Interviewer: The target is large ribosomal subunit protein eL18, from Pyrobaculum aerophilum: MPPNPTGPTNSQLRMLARFLRKAARANSASIWRVVAEFVEKPRRQRVIVNVGKLNRVAKEGDVVVVPGKLLAGGQLNKKIIVAAVKISPKAARKVIEAGGEVLTIPELVRKYPRGSGVRIVI

The starting antibody Fv, numbered sequentially along each chain, is: VH: EVQLVQSGAEVKKPGESLKISCKGSGYDFADYYIGWVRQMPGKGLEWMGIIHPGDSDARYSPSFQGQVTISADKSITTAYLQWSSLKASDTAMYYCARYGDSFTPGYWGQGTLVTVSS VL: DIVMTQTPLSSPVTLGQPASISCRSSQSLVDDDGDNELSWLQQRPGQPPRLLIYDASNRFSGVPDRFSGSGAGTDFTLKISRVEAEDVGVYYCMQLYADPYTFGGGTKVEIK

In silico complex, binder last:
Amino acid sequence: MPPNPTGPTNSQLRMLARFLRKAARANSASIWRVVAEFVEKPRRQRVIVNVGKLNRVAKEGDVVVVPGKLLAGGQLNKKIIVAAVKISPKAARKVIEAGGEVLTIPELVRKYPRGSGVRIVI
Amino acid sequence: EVQLVQSGAEVKKPGESLKISCKGSGYDFADYYIGWVRQMPGKGLEWMGIIHPGDSDARYSPSFQGQVTISADKSITTAYLQWSSLKASDTAMYYCARYGDSFTPGYWGQGTLVTVSS
Amino acid sequence: DIVMTQTPLSSPVTLGQPASISCRSSQSLVDDDGDNELSWLQQRPGQPPRLLIYDASNRFSGVPDRFSGSGAGTDFTLKISRVEAEDVGVYYCMQLYADPYTFGGGTKVEIK
């Protein structure tokens, strides 16, 4: 039996990467091209980040993009704005409980079109 | 539904200033580009420039750089096109358009006719 | 600036017959993803422009399927499979590849 799917389909990832590259062009913002490259990686190379890593590497008030899955492992006690390809319900809850905000990647791009101050966490 | 409603027709004399408006509704105004297009009587379309209302950063076609000012006030969901000193050659129809996630102008205002004559 | 050249200038057509409009760009409009940054607009008499096609071939929401776009690189075509009375107007191609964005000169479709 195949394992339970835990992320978006290949067509959803291609559409997201296409959006990111259009945004990079329209906004003159190369960060979105970099995010697109990670989003398109083969399944075994896809980014997986636990909230504990966000807690270690991010500063209070940071805006973070995870170009893959955000999972709930560890603790988060910093207020951050985070977007990811997929965010587990428990991870989303930990972000909100720390006073932060969860966005989709398209929402993050629209709010921060030039990507100024946005950090990529892998 | 996305709507762009422009200010009414204007009749002006050369040398006068003018600010026309484009009010957006039905979407998160600050998140999407608004562009301006000129159409002189009996002529085609000319791209004038574009603004992201969220960061107020405007870009202009070289033909219009220094000739007009594009601005936005996101608190009242309105974009503006402004002249400090109108010329007779500014007589035209002016359209605003909202660029969507495909970064193309999918929604258009009804147009504002500006007539500049002595 | 990218120059957009449309042909024909005018296209009189009989109701129910097809119409075809050509647009050529002075340079390739293909981006890194293989998308062609070319849109088609319709302007009916006395009305604002209306988006028909984006990325060369994708119909915008609410656009009837009698409108189709094709082409790549520098050569693009808009087709109307069966022209209706409401299709009278001027059609523009628009490149969104590079600033400044530019339009073709327009093609007038009219019923003969």
């Amino acid at each position: 039996m195949p394992p339970n799917p835990t992320g978006p389909t290949n067509s959803q990832l291609r559409m997201l990467a296409r959006f990111l590259r259009k945004a990079a062009r329209a906004n003159s913002a190369s960060i979105w091209r970099v995010v697109a490259e990670f989003v398109e990686k083969p399944r075994r190379q896809r980014v997986i980040v636990n909230v504990g890593k966000l807690n270690r590497v991010a500063k209070e008030g940071d805006v973070v993009v995870v170009p893959g899955k955000l999972l709930a492992g560890g603790q988060l006690n910093k207020k951050i704005i985070v977007a990811a390809v997929k965010i587990s319900p428990k991870a989303a809850r930990k972000v909100i409980e720390a006073g932060g905000e969860v966005l989709t990647i398209p929402e993050l791009v629209r709010k921060y079109p030039r990507g100024s101050g946005v950090r990529i966490v892998i | 539904e996305v709507q762009l409603v422009q200010s009414g027709a204007e009749v002006k004399k050369p040398g006068e200033s003018l600010k026309i408006s484009c009010k957006g509704s039905g979407y998160d105004f600050a998140d999407y580009y608004i562009g301006w297009v000129r159409q002189m009587p009996g002529k085609g379309l000319e791209w004038m420039g574009i603004i992201h209302p969220g960061d107020s950063d405007a870009r202009y076609s070289p033909s219009f750089q220094g000739q007009v000012t594009i601005s936005a006030d996101k608190s009242i969901t309105t974009a503006y096109l402004q002249w400090s000193s109108l010329k007779a050659s500014d007589t035209a129809m002016y359209y605003c358009a909202r660029y969507g996630d495909s970064f193309t102008p999918g929604y258009w205002g009804q147009g504002t006719l500006v007539t500049v004559s002595s | 600036d990218i120059v957009m050249t449309q042909t024909p200038l005018s296209s009189p057509v009989t109701l129910g017959q097809p119409a075809s409009i050509s647009c050529r760009s002075s340079q390739s409009l293909v981006d890194d993803d293989g998308d062609n940054e070319l849109s088609w607009l319709q302007q009916r008499p006395g009305q604002p422009p209306r988006l028909l096609i984006y990325d060369a071939s994708n119909r915008f929401s609410g656009v009837p399927d009698r409108f189709s776009g094709s082409g790549a690189g520098t050569d693009f075509t808009l087709k109307i499979s069966r022209v209706e009375a409401e299709d009278v107007g001027v059609y523009y191609c628009m490149q969104l590849y590079a600033d400044p964005y530019t339009f073709g000169g327009g093609t007038k479709v009219e019923i003969k």

Designer: All structures and binding effects here are predictions, not measurements, and may be mistaken.

Interviewer: What do heavy-chain H52F in CDR-H2 and light-chain E37N in CDR-L1 do together?

Designer: The mutant scores far below the start, which remains our reference. Originally, heavy-chain H52 rests against target P113, and light-chain E37 forms a salt bridge with target K22. The mutant cannot be placed reliably, so its contacts cannot show which substitution is responsible.

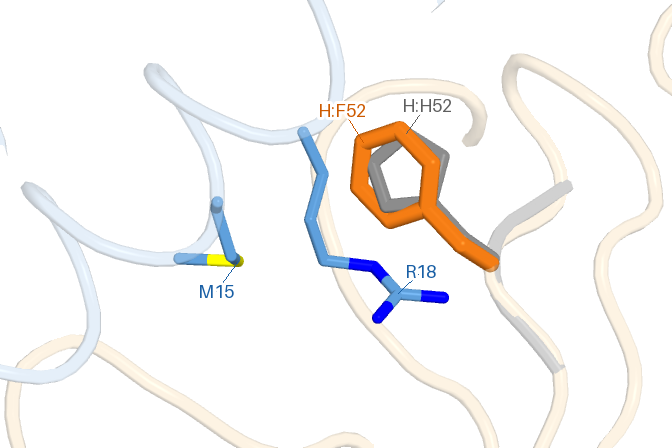
Heavy-chain H52F, with the old binder overlaid on the new pose, shows the old side chain in gray, the new in orange, and target M15 and R18 in blue. The close-ups each come from a single predicted structure, whose polar contacts are dashed; the discussion ignores those that don't recur across predictions.

Interviewer: What about heavy-chain D31E and Y33Q in CDR-H1, with light-chain Y97R in CDR-L3?

Designer: Predicted affinity hardly changes. Heavy-chain E31 adds salt bridges to target R110 and K111, while heavy-chain Q33 hydrogen-bonds to the target's A26 backbone instead of N27. Light-chain R97 replaces packing against target R25 with a nearby like charge, so gains and losses may cancel.

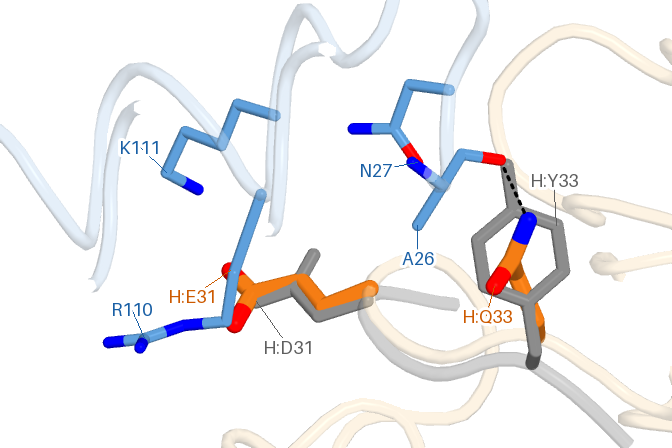
Heavy-chain D31E and Y33Q are shown with target A26, N27, R110 and K111.

Interviewer: And heavy-chain S102E and T104Y in CDR-H3, with light-chain L38V in CDR-L1?

Designer: This scores about level with the reference. Heavy-chain residue 102 only grazes target K22 in either form, as does the new Y104, and light-chain position 38 makes no lasting contact. These positions appear peripheral.

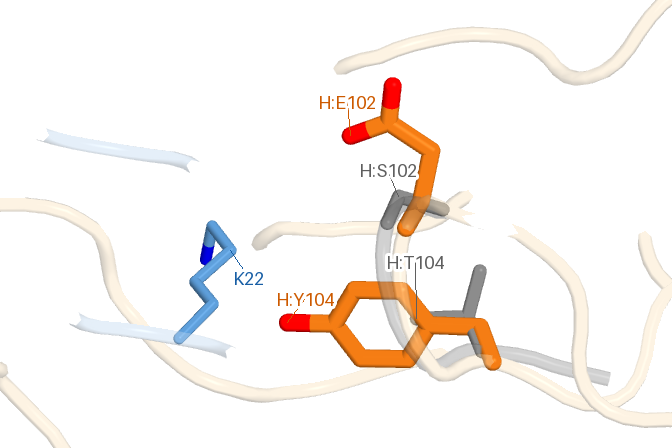
Heavy-chain S102E and T104Y are shown with target K22.

Interviewer: How does light-chain Y97L fare?

Designer: Predicted affinity increases, and this becomes the reference. Leucine lies against target R25 as tyrosine does, but light-chain D31 and E37 now form salt bridges with that arginine. The smaller side chain may give these acids better access.

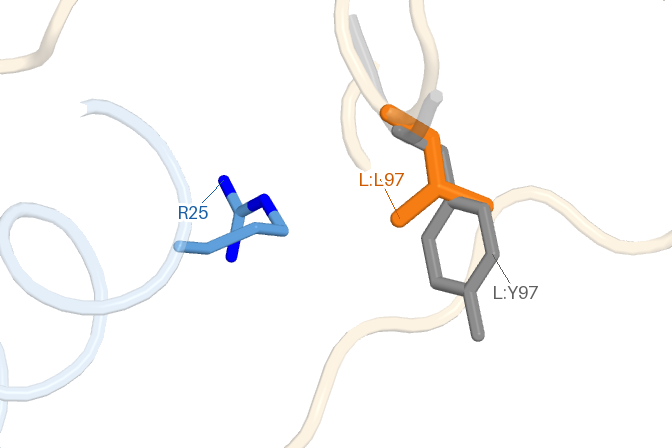
Light-chain Y97L is shown with target R25.

Interviewer: What about light-chain L97D at the same position?

Designer: It is expected to hurt. Aspartate scarcely reaches target R25, and heavy-chain F103 loses its packing against target F19, K22 and A23. Position 97 seems to need enough length to lie along the arginine more than it needs an opposite charge.

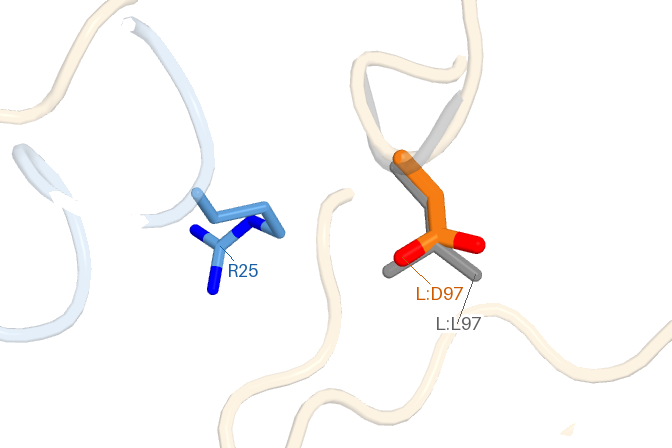
Light-chain L97D is shown with target R25.

Interviewer: And next door, light-chain L96D?

Designer: That scores below the reference. Where leucine only brushes target R25, the mutant gains a backbone hydrogen bond. However, salt bridges disappear between heavy-chain D31 and target K111, light-chain D31 and target K22, and light-chain D32 and target R33, which may outweigh it.

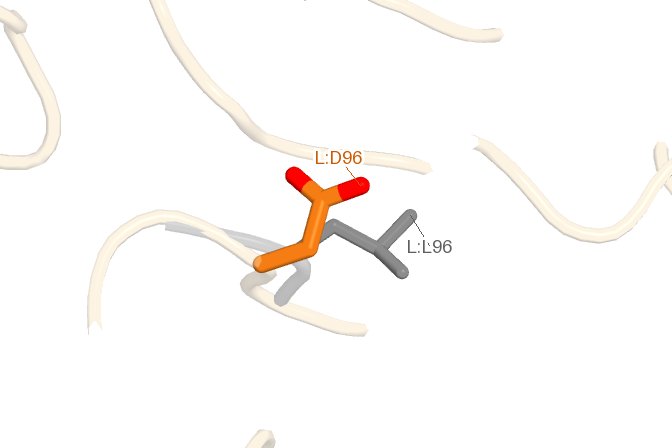
Light-chain L96D is shown with no target residue near enough to draw.

Interviewer: What comes of heavy-chain A58T in CDR-H2 with light-chain D32E in CDR-L1?

Designer: Predicted affinity holds steady, so neither is carried forward. Heavy-chain position 58 has no stable target contact. The longer light-chain E32 keeps the salt bridge to target R33 and adds packing against R21 and R33, without evident benefit here.

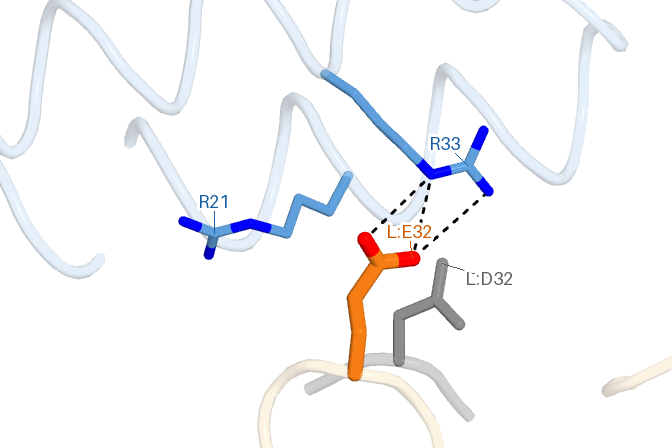
Light-chain D32E is shown with target R21 and R33.

Interviewer: How about light-chain L97M?

Designer: It scores much like the reference, and leucine stays. Methionine also lies against target R25, suggesting that either nonaromatic hydrophobic side chain suits the arginine's hydrocarbon stem.

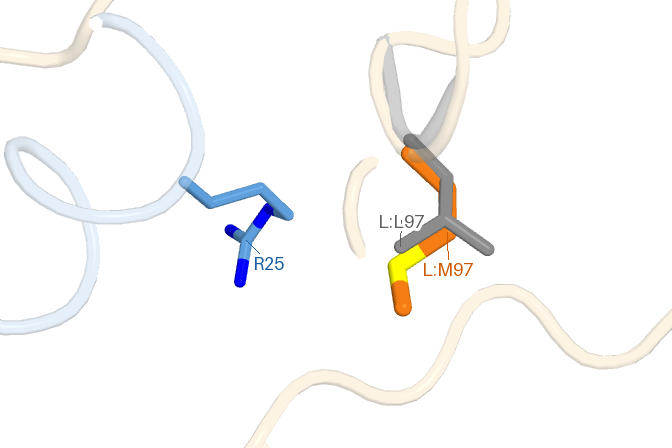
Light-chain L97M is shown with target R25.

Interviewer: What happens with heavy-chain Y32W in CDR-H1 and light-chain D99K in CDR-L3?

Designer: Predicted affinity increases greatly, and both enter the reference. Heavy-chain W32 keeps tyrosine's packing against target R110 but loses its hydrogen bond. Light-chain K99 hydrogen-bonds to the backbone of target A26, whereas aspartate has no steady contact. Lysine's reach and ability to donate a hydrogen bond may matter, but this mutant cannot separate the substitutions.

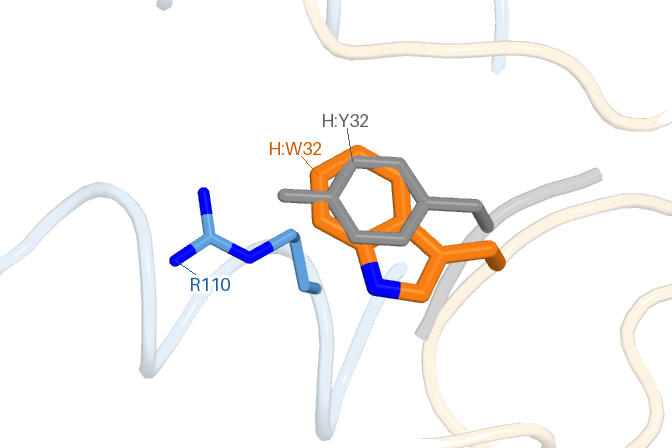
Heavy-chain Y32W is shown with target R110.

Interviewer: And heavy-chain F103L in CDR-H3 with light-chain D55Y in CDR-L2?

Designer: The pair is expected to hurt. Heavy-chain F103 covers the target's helical residues F19, K22, A23 and A26, while leucine retains only A26. Light-chain D55Y exchanges salt bridges to target R18 and K22 for packing against K22. Lost coverage or lost charge pairing could each explain it.

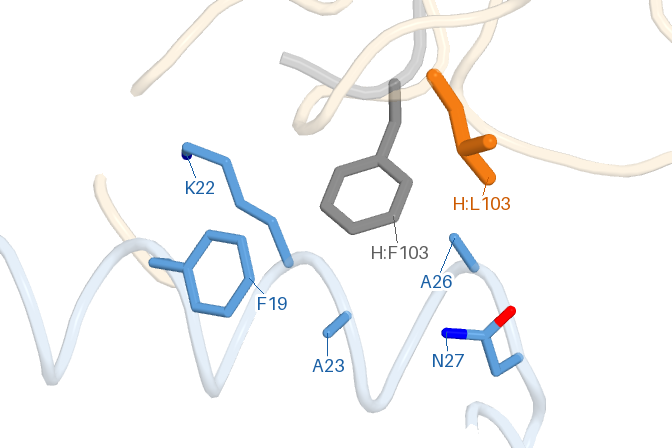
Heavy-chain F103L is shown with target F19, K22, A23, A26 and N27.

Interviewer: What about heavy-chain D57Y in CDR-H2, with light-chain D32E and L97M?

Designer: This scores slightly above the reference and replaces it. Heavy-chain Y57 lies against R114 in a target loop, while heavy-chain D55 takes over the salt bridge from D57. Light-chain E32 adds contact with target R21, and light-chain M97 stays against target R25. The light-chain substitutions look neutral in earlier mutants, which hints at the tyrosine without isolating it.

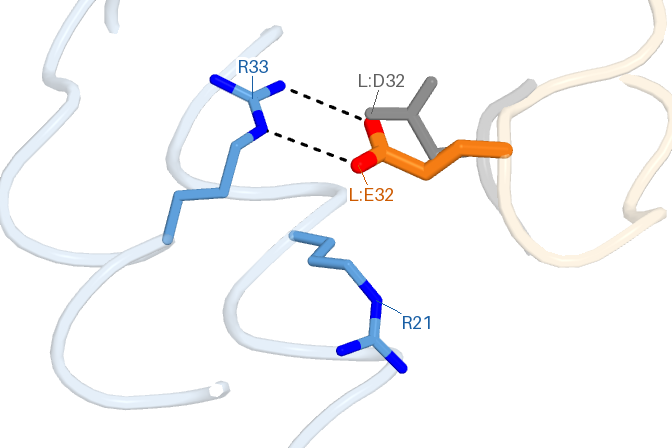
Light-chain D32E is shown with target R21 and R33.

Interviewer: How does heavy-chain W32D compare?

Designer: Predicted affinity decreases. Tryptophan rests against target R110, which aspartate hardly reaches. A broad ring apparently serves this arginine better than a short acid does from this position.

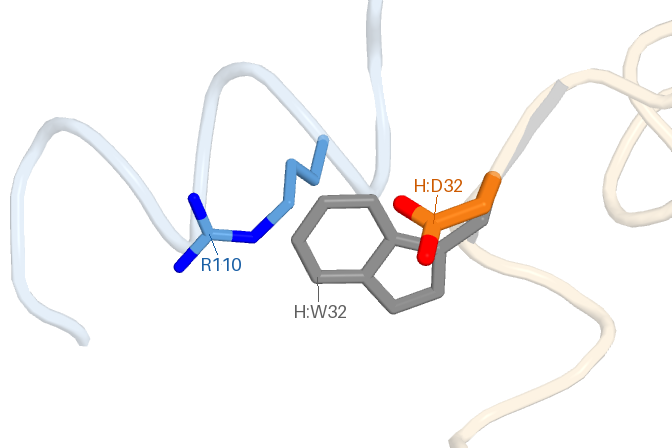
Heavy-chain W32D is shown with target R110.

Interviewer: And heavy-chain W32Y?

Designer: It is expected to make little difference, so tryptophan stays. Tyrosine preserves the packing against target R110 and adds a hydrogen bond. Since either ring serves, light-chain D99K probably explains much of the earlier large gain, though the background now differs.

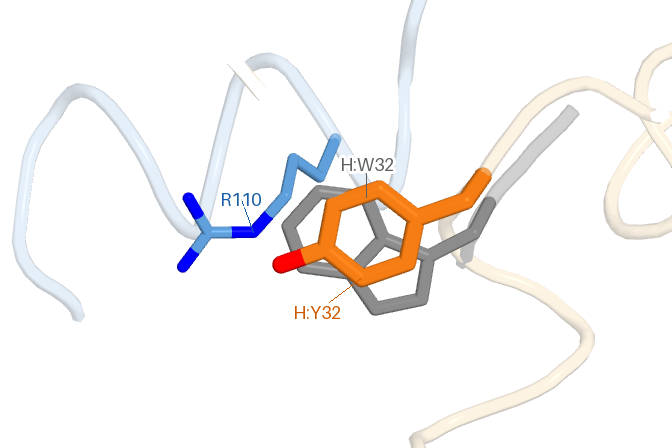
Heavy-chain W32Y is shown with target R110.

Interviewer: What do heavy-chain R59H in CDR-H2 and light-chain E37Y do?

Designer: The mutant scores about even with the reference and is not kept. Heavy-chain H59 loses only a glancing contact with target S28. Light-chain Y37 gives up salt bridges to target K22 and R25 but lies against both, while light-chain E32 picks up a bridge to R25, perhaps compensating.

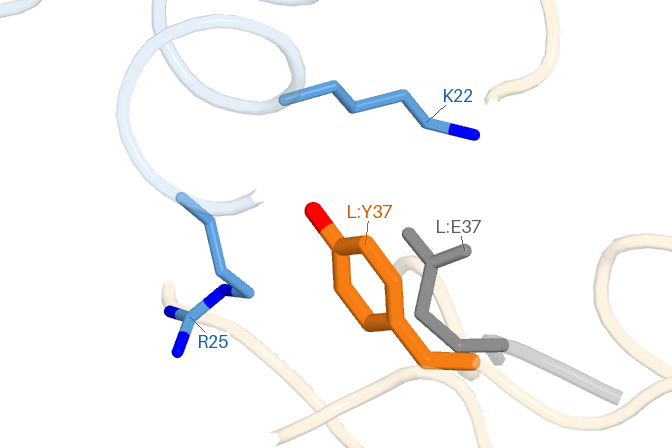
Light-chain E37Y is shown with target K22 and R25.

Interviewer: What about light-chain M97L?

Designer: Predicted affinity is essentially unchanged, and methionine remains. Leucine keeps the packing against target R25 and adds a backbone hydrogen bond. The two again look interchangeable.

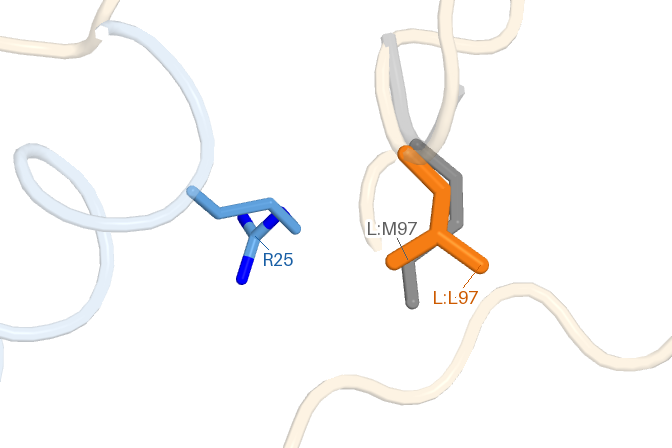
Light-chain M97L is shown with target R25.

Interviewer: And heavy-chain W32Y and Y57D with light-chain E32D?

Designer: Together they score below the reference. Heavy-chain Y32 still contacts target R110, heavy-chain D57 trades packing against target R114 for a salt bridge, and light-chain D32 loses target R21. Heavy-chain D55 also loses its bridge to R114. Because W32Y alone is neutral, the cost probably lies in the other substitutions or in the combination.

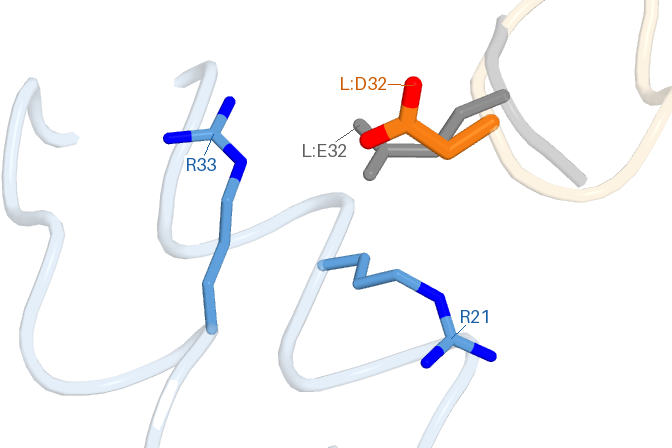
Light-chain E32D is shown with target R21 and R33.

Interviewer: How does heavy-chain H52F fare with light-chain E32D?

Designer: Predicted affinity decreases sharply. Phenylalanine still meets target P113 but cannot make histidine's hydrogen bond to the target's R110 backbone. Light-chain D32 keeps its bridge to target R33 but loses R21. Both mutants containing H52F fall far, which implicates it, although it never appears alone.

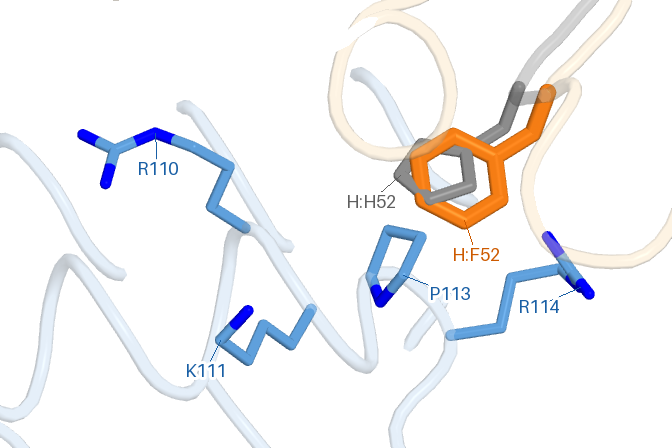
Heavy-chain H52F is shown with target R110, K111, P113 and R114.

Interviewer: Which design is best overall?

Designer: The current reference, which scores far above the start and has a confidently predicted interface. It carries heavy-chain Y32W and D57Y, with light-chain D32E, Y97M and D99K: VH: EVQLVQSGAEVKKPGESLKISCKGSGYDFADWYIGWVRQMPGKGLEWMGIIHPGDSYARYSPSFQGQVTISADKSITTAYLQWSSLKASDTAMYYCARYGDSFTPGYWGQGTLVTVSS VL: DIVMTQTPLSSPVTLGQPASISCRSSQSLVDEDGDNELSWLQQRPGQPPRLLIYDASNRFSGVPDRFSGSGAGTDFTLKISRVEAEDVGVYYCMQLMAKPYTFGGGTKVEIK

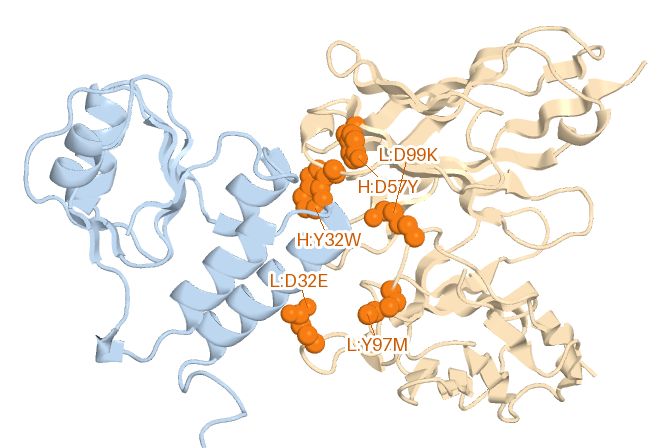
The whole final complex shows the target in pale blue, the binder in pale orange, and side chains that differ from the start as orange spheres.

Interviewer: So what does this target want from a binder?

Designer: The predictions favor acids around its basic surface. Light-chain D31, E32, D33, D35, E37 and D55 pair with the target's helical R18, R21, K22, R25 and R33. Heavy-chain D28, D31, D55 and D101 meet target R110, K111 and R114.

Among those acids, they favor packing: an aromatic ring at heavy-chain 32 against target R110, leucine or methionine at light-chain 97 against target R25, and possibly tyrosine at heavy-chain 57 against target R114. On evidence from combined substitutions, they also favor heavy-chain F103 across the target helix from F19 to A26, and heavy-chain H52 and light-chain K99 as hydrogen-bond donors to the target backbone.

More negative charge is not automatically useful. Aspartate at heavy-chain 32 or light-chain 96 or 97 is expected to hurt, despite the neighboring arginines. The predictions also argue against heavy-chain H52F, and against pairing heavy-chain F103L with light-chain D55Y.